Q: Which residue stands out at this site on the target, a glycosyl hydrolase from Alphaproteobacteria?

A: A loop histidine, able both to pack and to hydrogen-bond, beside strands rich in valine, alanine and leucine. Nothing here has been made or tested: structures and binding outcomes alike are computed.

Q: The target sequence is: MPLPEDETINALVSAASLPTRLYAALPSGIWESQDAGVVWSQRSSASALAVAVHPTNADHVVAVTGNGLFESRDGGANWTALARA

The starting design, a 93-residue minibinder, is: SEEAEVLKGLAQFIFIARDNGGSIAEALRMLLEGMRNSPKKGGYIIFRVNVGDPTVEIKIPAKYAKKFRELLEKLLESVEREEERERERERER

Structure prediction before any mutation:
């Protein structure tokens, strides 16, 4: 599945430890690719403004969203609030 | 956009701080203190934060400084409140 064409990509990052893993922050949420952007899956529906990936763990992600700061340790399958705004 | 790059920097800074033994609250406090103590220069607020090794340089466009500071304050308040709740639960008898 491609990224939504009608949305601005707010951030796009690759995992240093696994460069084929990408994360994108979009108004529709956090999107993840395991194949360097060929296929994307939505991992979160909270409007995402920014995203970062742990340098040695491609499954460890922090997202800045309209609802606050969130963390995942499983590639975006589950998220825990670090701080709410 | 410039705002998105600032927010990306926040997320990256959180990782660096946590990897060096810092808490989320401490990371947010470091950013707020740096912004408060640093004069605006050339349309930017620029300061350095020591998060173990390395020292990180933070550069924020002055026009986004108020908005970013307000966000950091809200996040810090939330983190401090949640940490207090966690301590109360751990002290049950």
């Amino acid at each position: 599945m491609p990224l939504p064409e009608d949305e601005t990509i707010n951030a796009l990052v690759s995992a240093a430890s696994l460069p084929t893993r990408l994360y994108a922050a979009l108004p529709s949420g956090i999107w993840e690719s395991q194949d360097a952007g060929v296929v994307w899956s939505q991992r979160s529906s909270a409007s995402a403004l920014a995203v970062a990936v742990h340098p040695t763990n491609a499954d460890h992600v922090v997202a800045v969203t309209g609802n606050g700061l969130f963390e995942s340790r499983d590639g975006g399958a589950n998220w825990t609030a670090l701080a709410r705004a | 956009s410039e705002e998105a790059e600032v927010l990306k920097g926040l997320a990256q800074f959180i990782f660096i701080a946590r990897d060096n033994g810092g808490s989320i609250a401490e990371a947010l406090r470091m950013l707020l203190e740096g912004m408060r103590n640093s004069p605006k220069k050339g349309g930017y607020i620029i300061f350095r934060v020591n998060v173990g090794d390395p020292t990180v340089e933070i550069k924020i466009p002055a026009k986004y400084a108020k908005k970013f500071r307000e966000l950091l304050e809200k996040l810090l308040e939330s983190v401090e409140r949640e940490e207090e709740r966690e301590r109360e639960r751990e002290r049950e008898r």

The first round is Ala11Asn + Val79Thr. Binder Ala11, in helix 1, rests on target Val62, and Val79, in helix 3, on target Ala83. Is the pair tolerated?

A: No, predicted affinity falls sharply, and no reliable pose emerges. Both edits put polar groups against nonpolar surface, so either could be responsible.

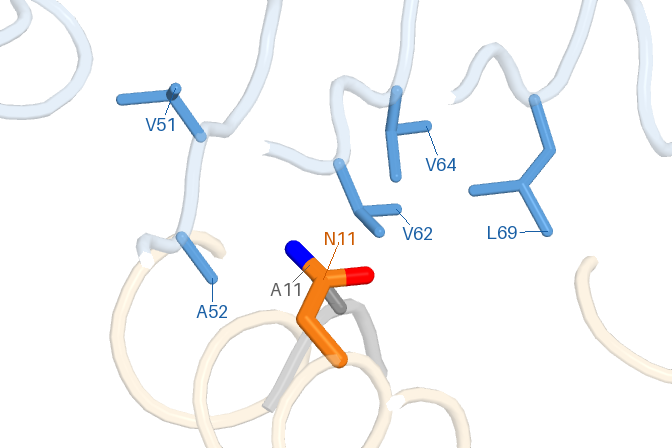
Ala11Asn near target Val62 and Val64, with the old side chain gray, the new one orange and target residues blue. Dashes in these pictures mark polar contacts in a single prediction; the text counts only contacts that most of the models share.

Q: Binder Phe15 lies across target Ala52, Val53, His54, His60, Val61 and Val62. Is Phe15Leu a stronger binder?

A: Yes, it is predicted to be much stronger, and it becomes the working design. Leucine keeps those partners except Val61, while binder Leu10 gains target Val64 and Leu69, and binder Ala11 gains Val51. The smaller side chain may let the helix settle better.

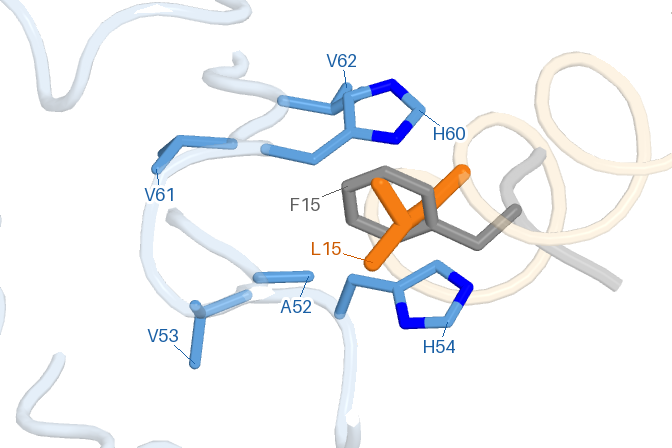
Phe15Leu among target Ala52, His54, His60 and Val62.

Q: Binder Arg18 forms a salt bridge with target Glu71 and touches Leu82, near the like-charged Arg73. Binder Leu75 contacts Leu69, Ala83 and Ala85, and Ser78 hydrogen-bonds to Arg84's backbone. Might Arg18Ala + Leu75Ile + Ser78Asp bind more poorly?

A: Yes, far poorer binding is expected, with no dependable pose. Losing the salt bridge or reshaping position 75 could each hurt, but this round cannot separate the edits.

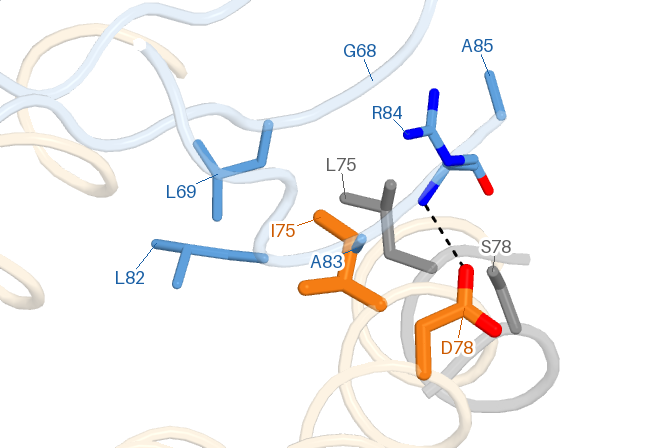
Leu75Ile and Ser78Asp beside target Leu69, Ala83 and Arg84.

Q: Estimate the effect of Lys8Arg + Leu15Asn + Leu75Phe. Binder Lys8 grazes target Val13, Ala50 and Val51, Leu15 covers the patch around Val62, and Leu75 the one around Ala83.

A: It likely impairs binding severely, and the binder cannot be placed with confidence. A polar amide on Leu15's largely nonpolar patch is a plausible cause, though not an isolated one.

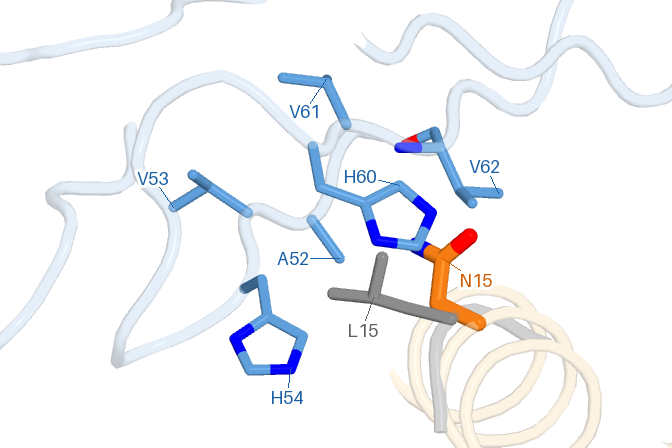
Leu15Asn, overlaid on the earlier design's pose, near target Ala52, His54 and Val62.

Q: Is Leu75Lys tolerated on its own, where the binder's leucine meets target Leu69, Ala83 and Ala85?

A: No, the predicted loss of affinity is large, and the pose becomes uncertain. Those nonpolar neighbors probably cannot compensate for taking a charge out of water.

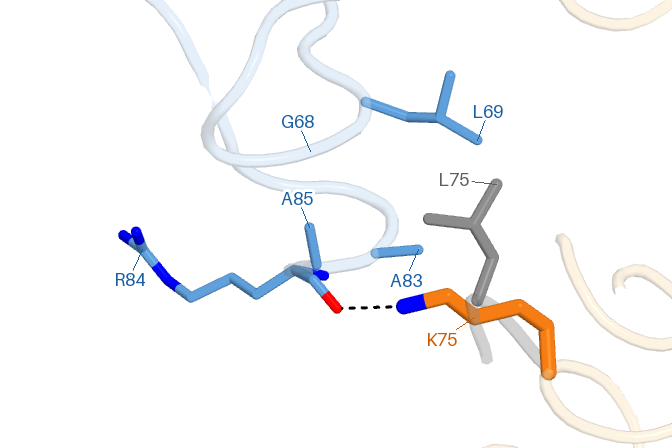
Leu75Lys beside target Leu69, Ala83 and Ala85.

Q: Pro54Glu + Leu75Trp changes that same leucine and a binder strand residue with no steady target contact. Is this variant stronger?

A: Yes, it is predicted to be stronger and becomes the working design. Trp75 lies on target Val64, Leu69 and Ala83, although the contacts gained earlier by binder Leu10 and Ala11 lapse. Glu54 stays off the target, so the broad ring reaching Val64 is the likelier explanation, without being proven.

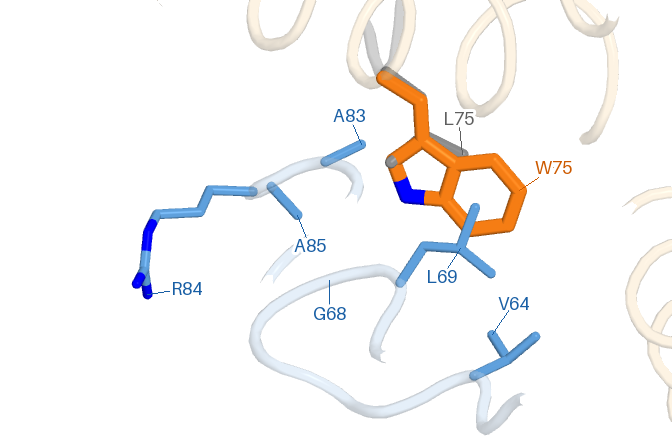
Leu75Trp near target Val64, Leu69 and Ala83.

Q: In binder helix 2, Ile24 touches target Leu82, while Leu31 has no lasting target contact. Might Ile24Thr + Leu31Ala bind more poorly?

A: Yes, poorer binding is expected. Thr24 still reaches Leu82, but binder Gln12 loses target Ala52 and Ser78 stops packing on Arg84. Trimming these hydrophobic side chains may loosen the binder's own fold.

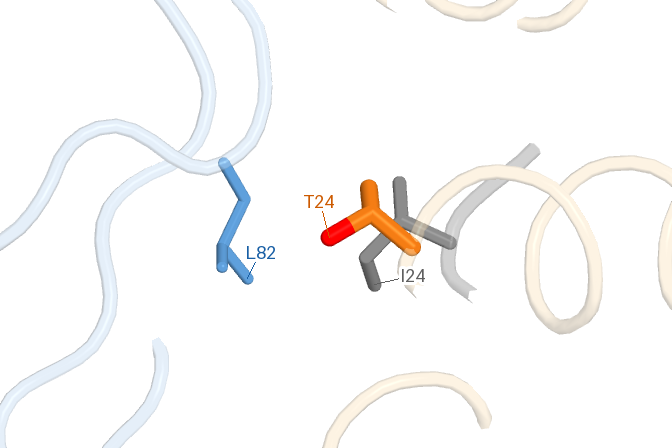
Ile24Thr beside target Leu82.

Q: Binder Asp19 hydrogen-bonds to and lies against target His54, and Ser78 contacts Ala83 and Arg84, bonding to the latter's backbone. What is the estimate for Asp19Thr + Ser78Glu?

A: It likely maintains binding, and the working design stays. Thr19 keeps only the packing on His54, and Glu78 just brushes Arg84. Neither hydrogen bond seems essential, perhaps because water can take their place.

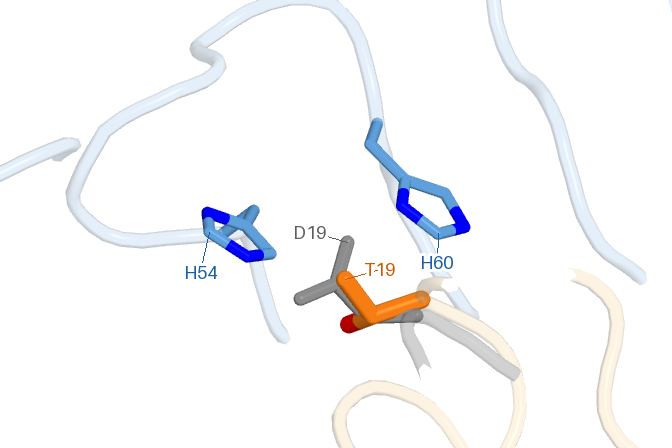
Asp19Thr beside target His54 and His60.

Q: Binder Lys8 skims the target near Val13, Ala11 lightly touches Ala52, Val62 and Val64, and Asp19 bonds to His54. Is Lys8Arg + Ala11Arg + Asp19Tyr tolerated?

A: No, predicted affinity drops steeply, with no trustworthy pose. A long, charged arginine facing the target's valines from position 11 is a natural suspect, but the other edits may contribute.

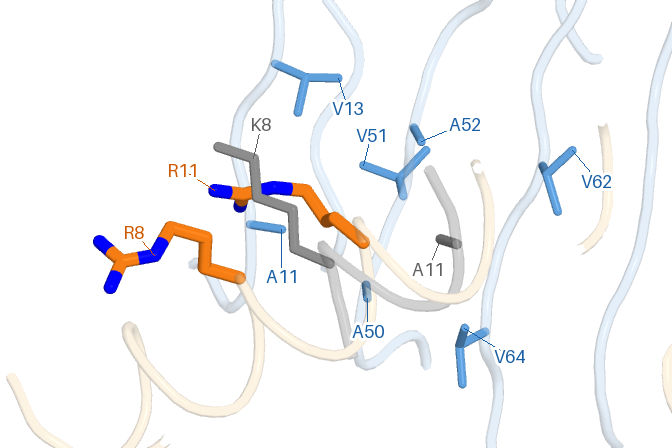
Binder edits Ala11Arg and Lys8Arg near target Val13, Ala52, Val62 and Val64.

Q: Binder Trp75 covers target Val64, Leu69 and Ala83. Does Trp75Ile make a stronger binder?

A: No, a much weaker one is predicted. Isoleucine only grazes Leu69 and Ala83, and binder Ser78 and Val79 lose their packing on Arg84 and Ala83. Since leucine serves here earlier, isoleucine's branching next to the backbone may matter as well as its size.

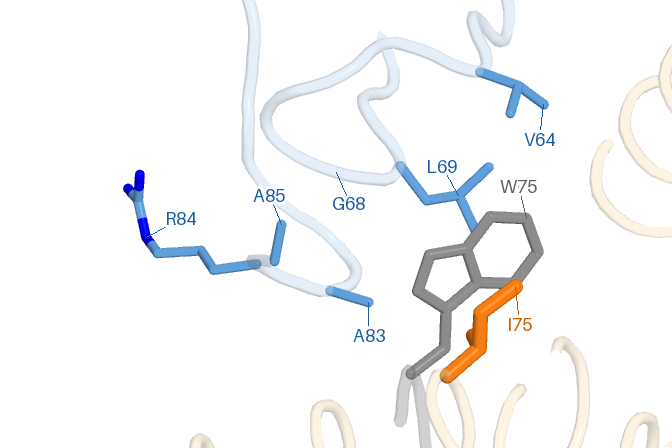
Trp75Ile near target Val64, Leu69 and Ala83.

Q: Binder Ser78 touches target Ala83 and Arg84 and bonds to Arg84's backbone. Might Ser78Asp alone bind more poorly?

A: No, binding should be similar, and the edit is not kept. Aspartate retains the backbone bond and packing on Arg84. No salt bridge appears, which may be why the charge adds nothing evident.

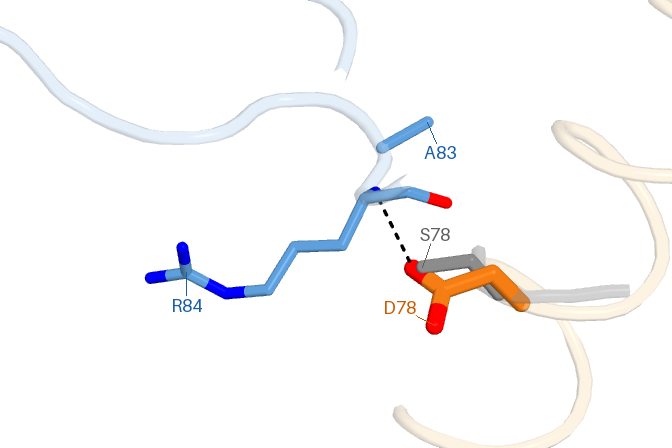
Ser78Asp beside target Ala83 and Arg84.

Q: Binder Ile14 sits on target Val62 and Leu69, and Leu15 spans the patch from Ala52 to Val62. How do you estimate Ile14Phe + Leu15Phe?

A: It likely impairs binding greatly. Phe15 keeps leucine's partners, but Phe14 loses Val62. Binder Leu7 trades target Leu49 for Ala50 and Val64, and Gln12 and Arg18 lose packing on Ala52 and Glu71. The adjacent rings may shift helix 1, consistent with the earlier preference for Leu15.

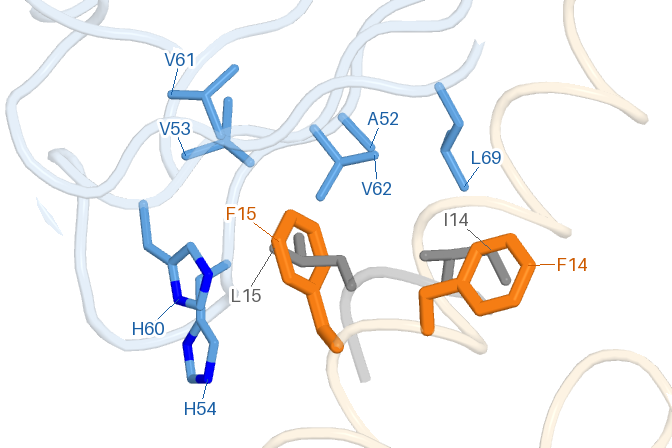
Leu15Phe and Ile14Phe near target His54, Val62 and Leu69.

Q: Binder Ala4 scarcely reaches target Asn10, Tyr44 has no steady target contact, and Ser78 bonds to Arg84's backbone. Is Ala4Asn + Tyr44Phe + Ser78Asp tolerated?

A: Yes, predicted affinity even improves, making this the working design. Asn4 hydrogen-bonds to Asn10, Phe44 stays off the target, and Asp78 keeps the backbone bond. Binder Leu7 gains target Val64 as Ile14 loses Val62. Ser78Asp alone is neutral, so closer contact with Asn10 may be what helps, though Phe44 could act through the fold.

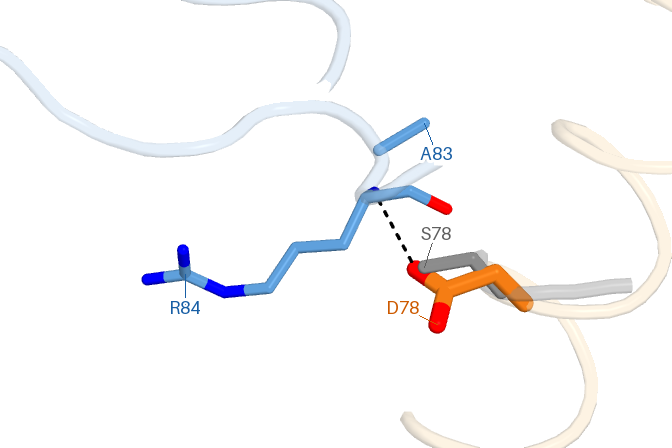
Ser78Asp next to target Ala83 and Arg84.

Q: Binder Lys67 makes no regular target contact, while Trp75 now spans target Val64, Leu69, Ala83 and Ala85. Is Lys67Glu + Trp75Ile stronger?

A: No, it is predicted to be far weaker. Ile75 holds only Ala83, Glu67 remains off the target, and binder Asp78 loses its backbone bond. Trp75Ile alone is costly enough to plausibly explain this.

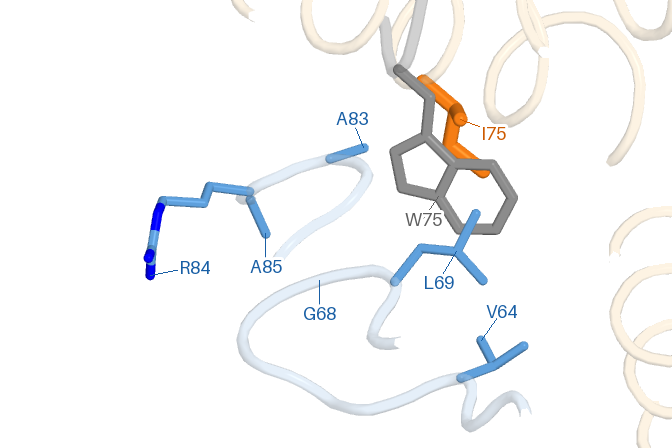
Trp75Ile beside target Val64, Leu69, Ala83 and Ala85.

Q: Binder Ala11 sits lightly by target Ala52, Val62 and Val64, and Ile14 rests on Leu69. Might Ala11Tyr + Ile14Met bind more poorly?

A: Yes, much poorer binding is expected, and no convincing pose is found. Alanine's light contacts need not mean spare room: tyrosine may prop the helix off the strands, although methionine's share is unknown.

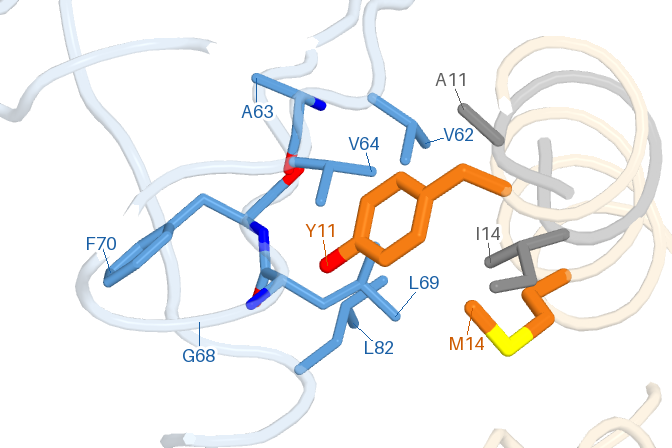
Ala11Tyr and Ile14Met, overlaid on the earlier design's pose, near target Val62, Val64 and Leu69.

Q: Estimate Ala11Met + Leu15Val, which changes that alanine facing the target's valines and the binder leucine lying across Ala52, His54 and Val62.

A: It likely impairs binding heavily, leaving the pose unresolved. Both replacements are nonpolar, so shape is the probable issue: methionine may crowd the target, and valine may fall short of it and suit a helix less well.

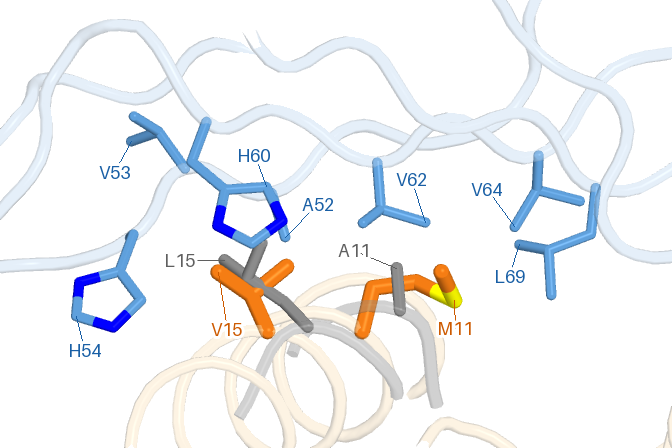
Leu15Val and Ala11Met near target Ala52, His54, Val62 and Val64.

Q: Binder Leu15 contacts target His54 and His60 as well as Ala52 and the neighboring valines. Is Leu15Asp tolerated?

A: No, a large loss of affinity is predicted, with no credible pose. Despite the histidines, this patch appears to want nonpolar packing, and burying a carboxylate there is probably costly.

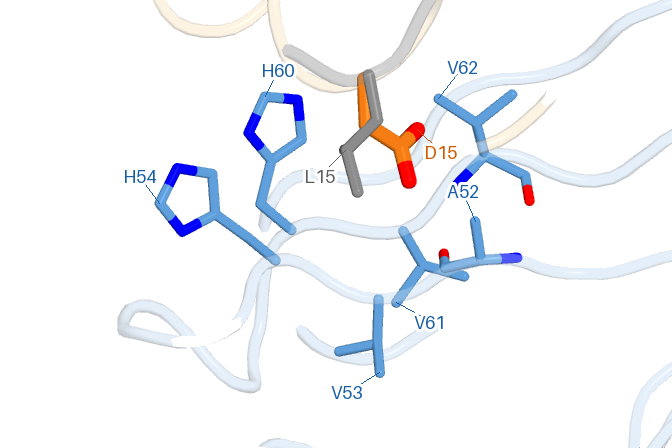
Leu15Asp, overlaid on the earlier design's pose, among target Ala52, His54, His60 and Val62.

Q: Binder Ile14 touches target Leu69, Leu71 has no stable target contact, and Trp75 stretches from Val64 to Ala85. Is Ile14Met + Leu71Phe + Trp75Ile stronger?

A: No, the prediction is much weaker. Met14 keeps Leu69 and Phe71 brushes Ala85, but Ile75 reaches only Ala83 and Ala85. The added side chains apparently cannot replace tryptophan's coverage of Val64 and Leu69.

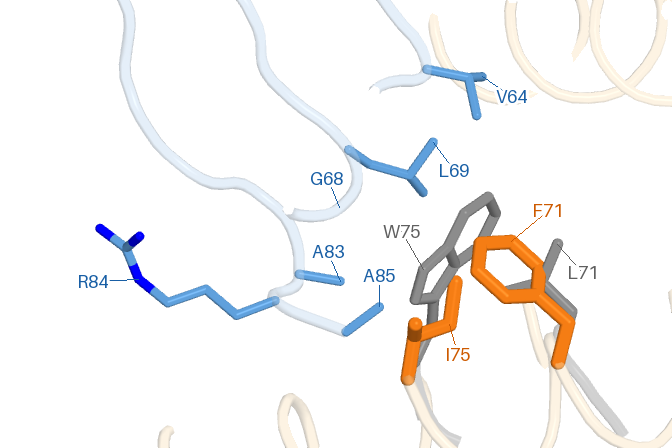
Trp75Ile and Leu71Phe near target Val64, Leu69, Ala83 and Ala85.

Q: Binder Asn4 hydrogen-bonds to target Asn10, and Asp78 to Arg84's backbone. Might Asn4Leu + Asp78Ser bind more poorly?

A: No, binding should be similar, so the working design stands. Leu4 lies against Asn10 and Leu49, and Ser78 keeps the backbone bond. Binder Ile14 regains target Val62 and Ile24 gains Leu69, while Gln12 loses Ala52. Packing at position 4 can apparently stand in for the hydrogen bond.

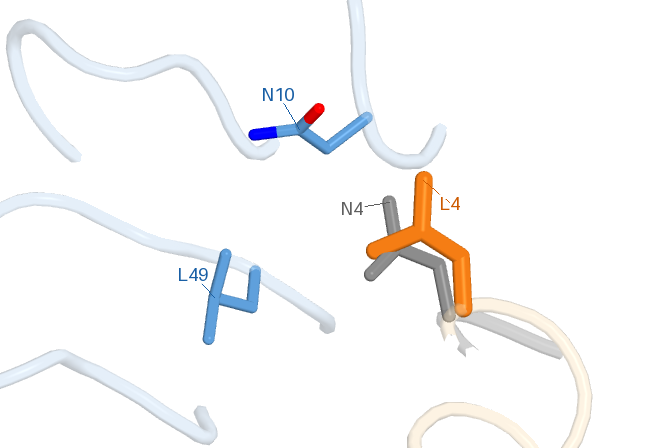
Asn4Leu beside target Asn10 and Leu49.

Q: Which design is best overall?

A: The one carrying Ala4Asn + Phe15Leu + Tyr44Phe + Pro54Glu + Leu75Trp + Ser78Asp. It is predicted to bind far better than the start, with a confidently modelled interface.

Its sequence is: SEENEVLKGLAQFILIARDNGGSIAEALRMLLEGMRNSPKKGGFIIFRVNVGDETVEIKIPAKYAKKFRELLEKWLEDVEREEERERERERER

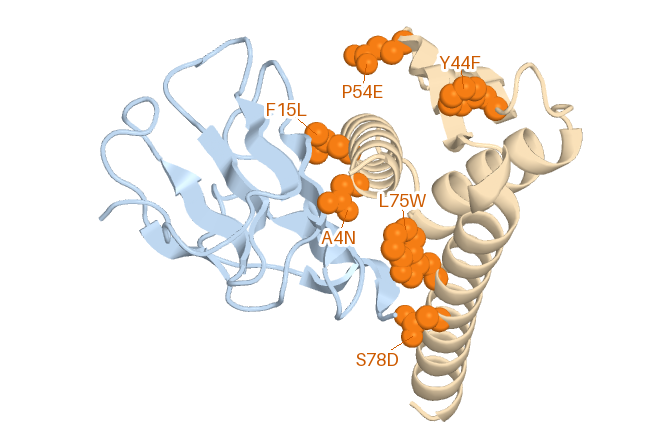
The whole final complex, with the target pale blue, the binder pale orange and side chains that differ from the start as orange spheres.

Q: What does this target want from a binder?

A: The predictions favor two well-shaped hydrophobic anchors: leucine at binder position 15, on the target patch of Ala52, Val53, His54, His60, Val61 and Val62, and tryptophan at 75, across Val64, Leu69, Ala83 and Ala85. Binder Leu7, Ile14, Ile24 and Val79 add nonpolar support, and Arg18 pairs with target Glu71, though none is tested alone. Position 11 seems best left as alanine, since every larger replacement accompanies a steep predicted loss, always alongside other edits.

The edges look more forgiving, accepting asparagine or leucine at binder position 4, aspartate or threonine at 19, and serine, aspartate or glutamate at 78. The predictions argue against charge at either anchor, phenylalanine at 15, isoleucine at 75, and trimming the hydrophobic residues of helix 2.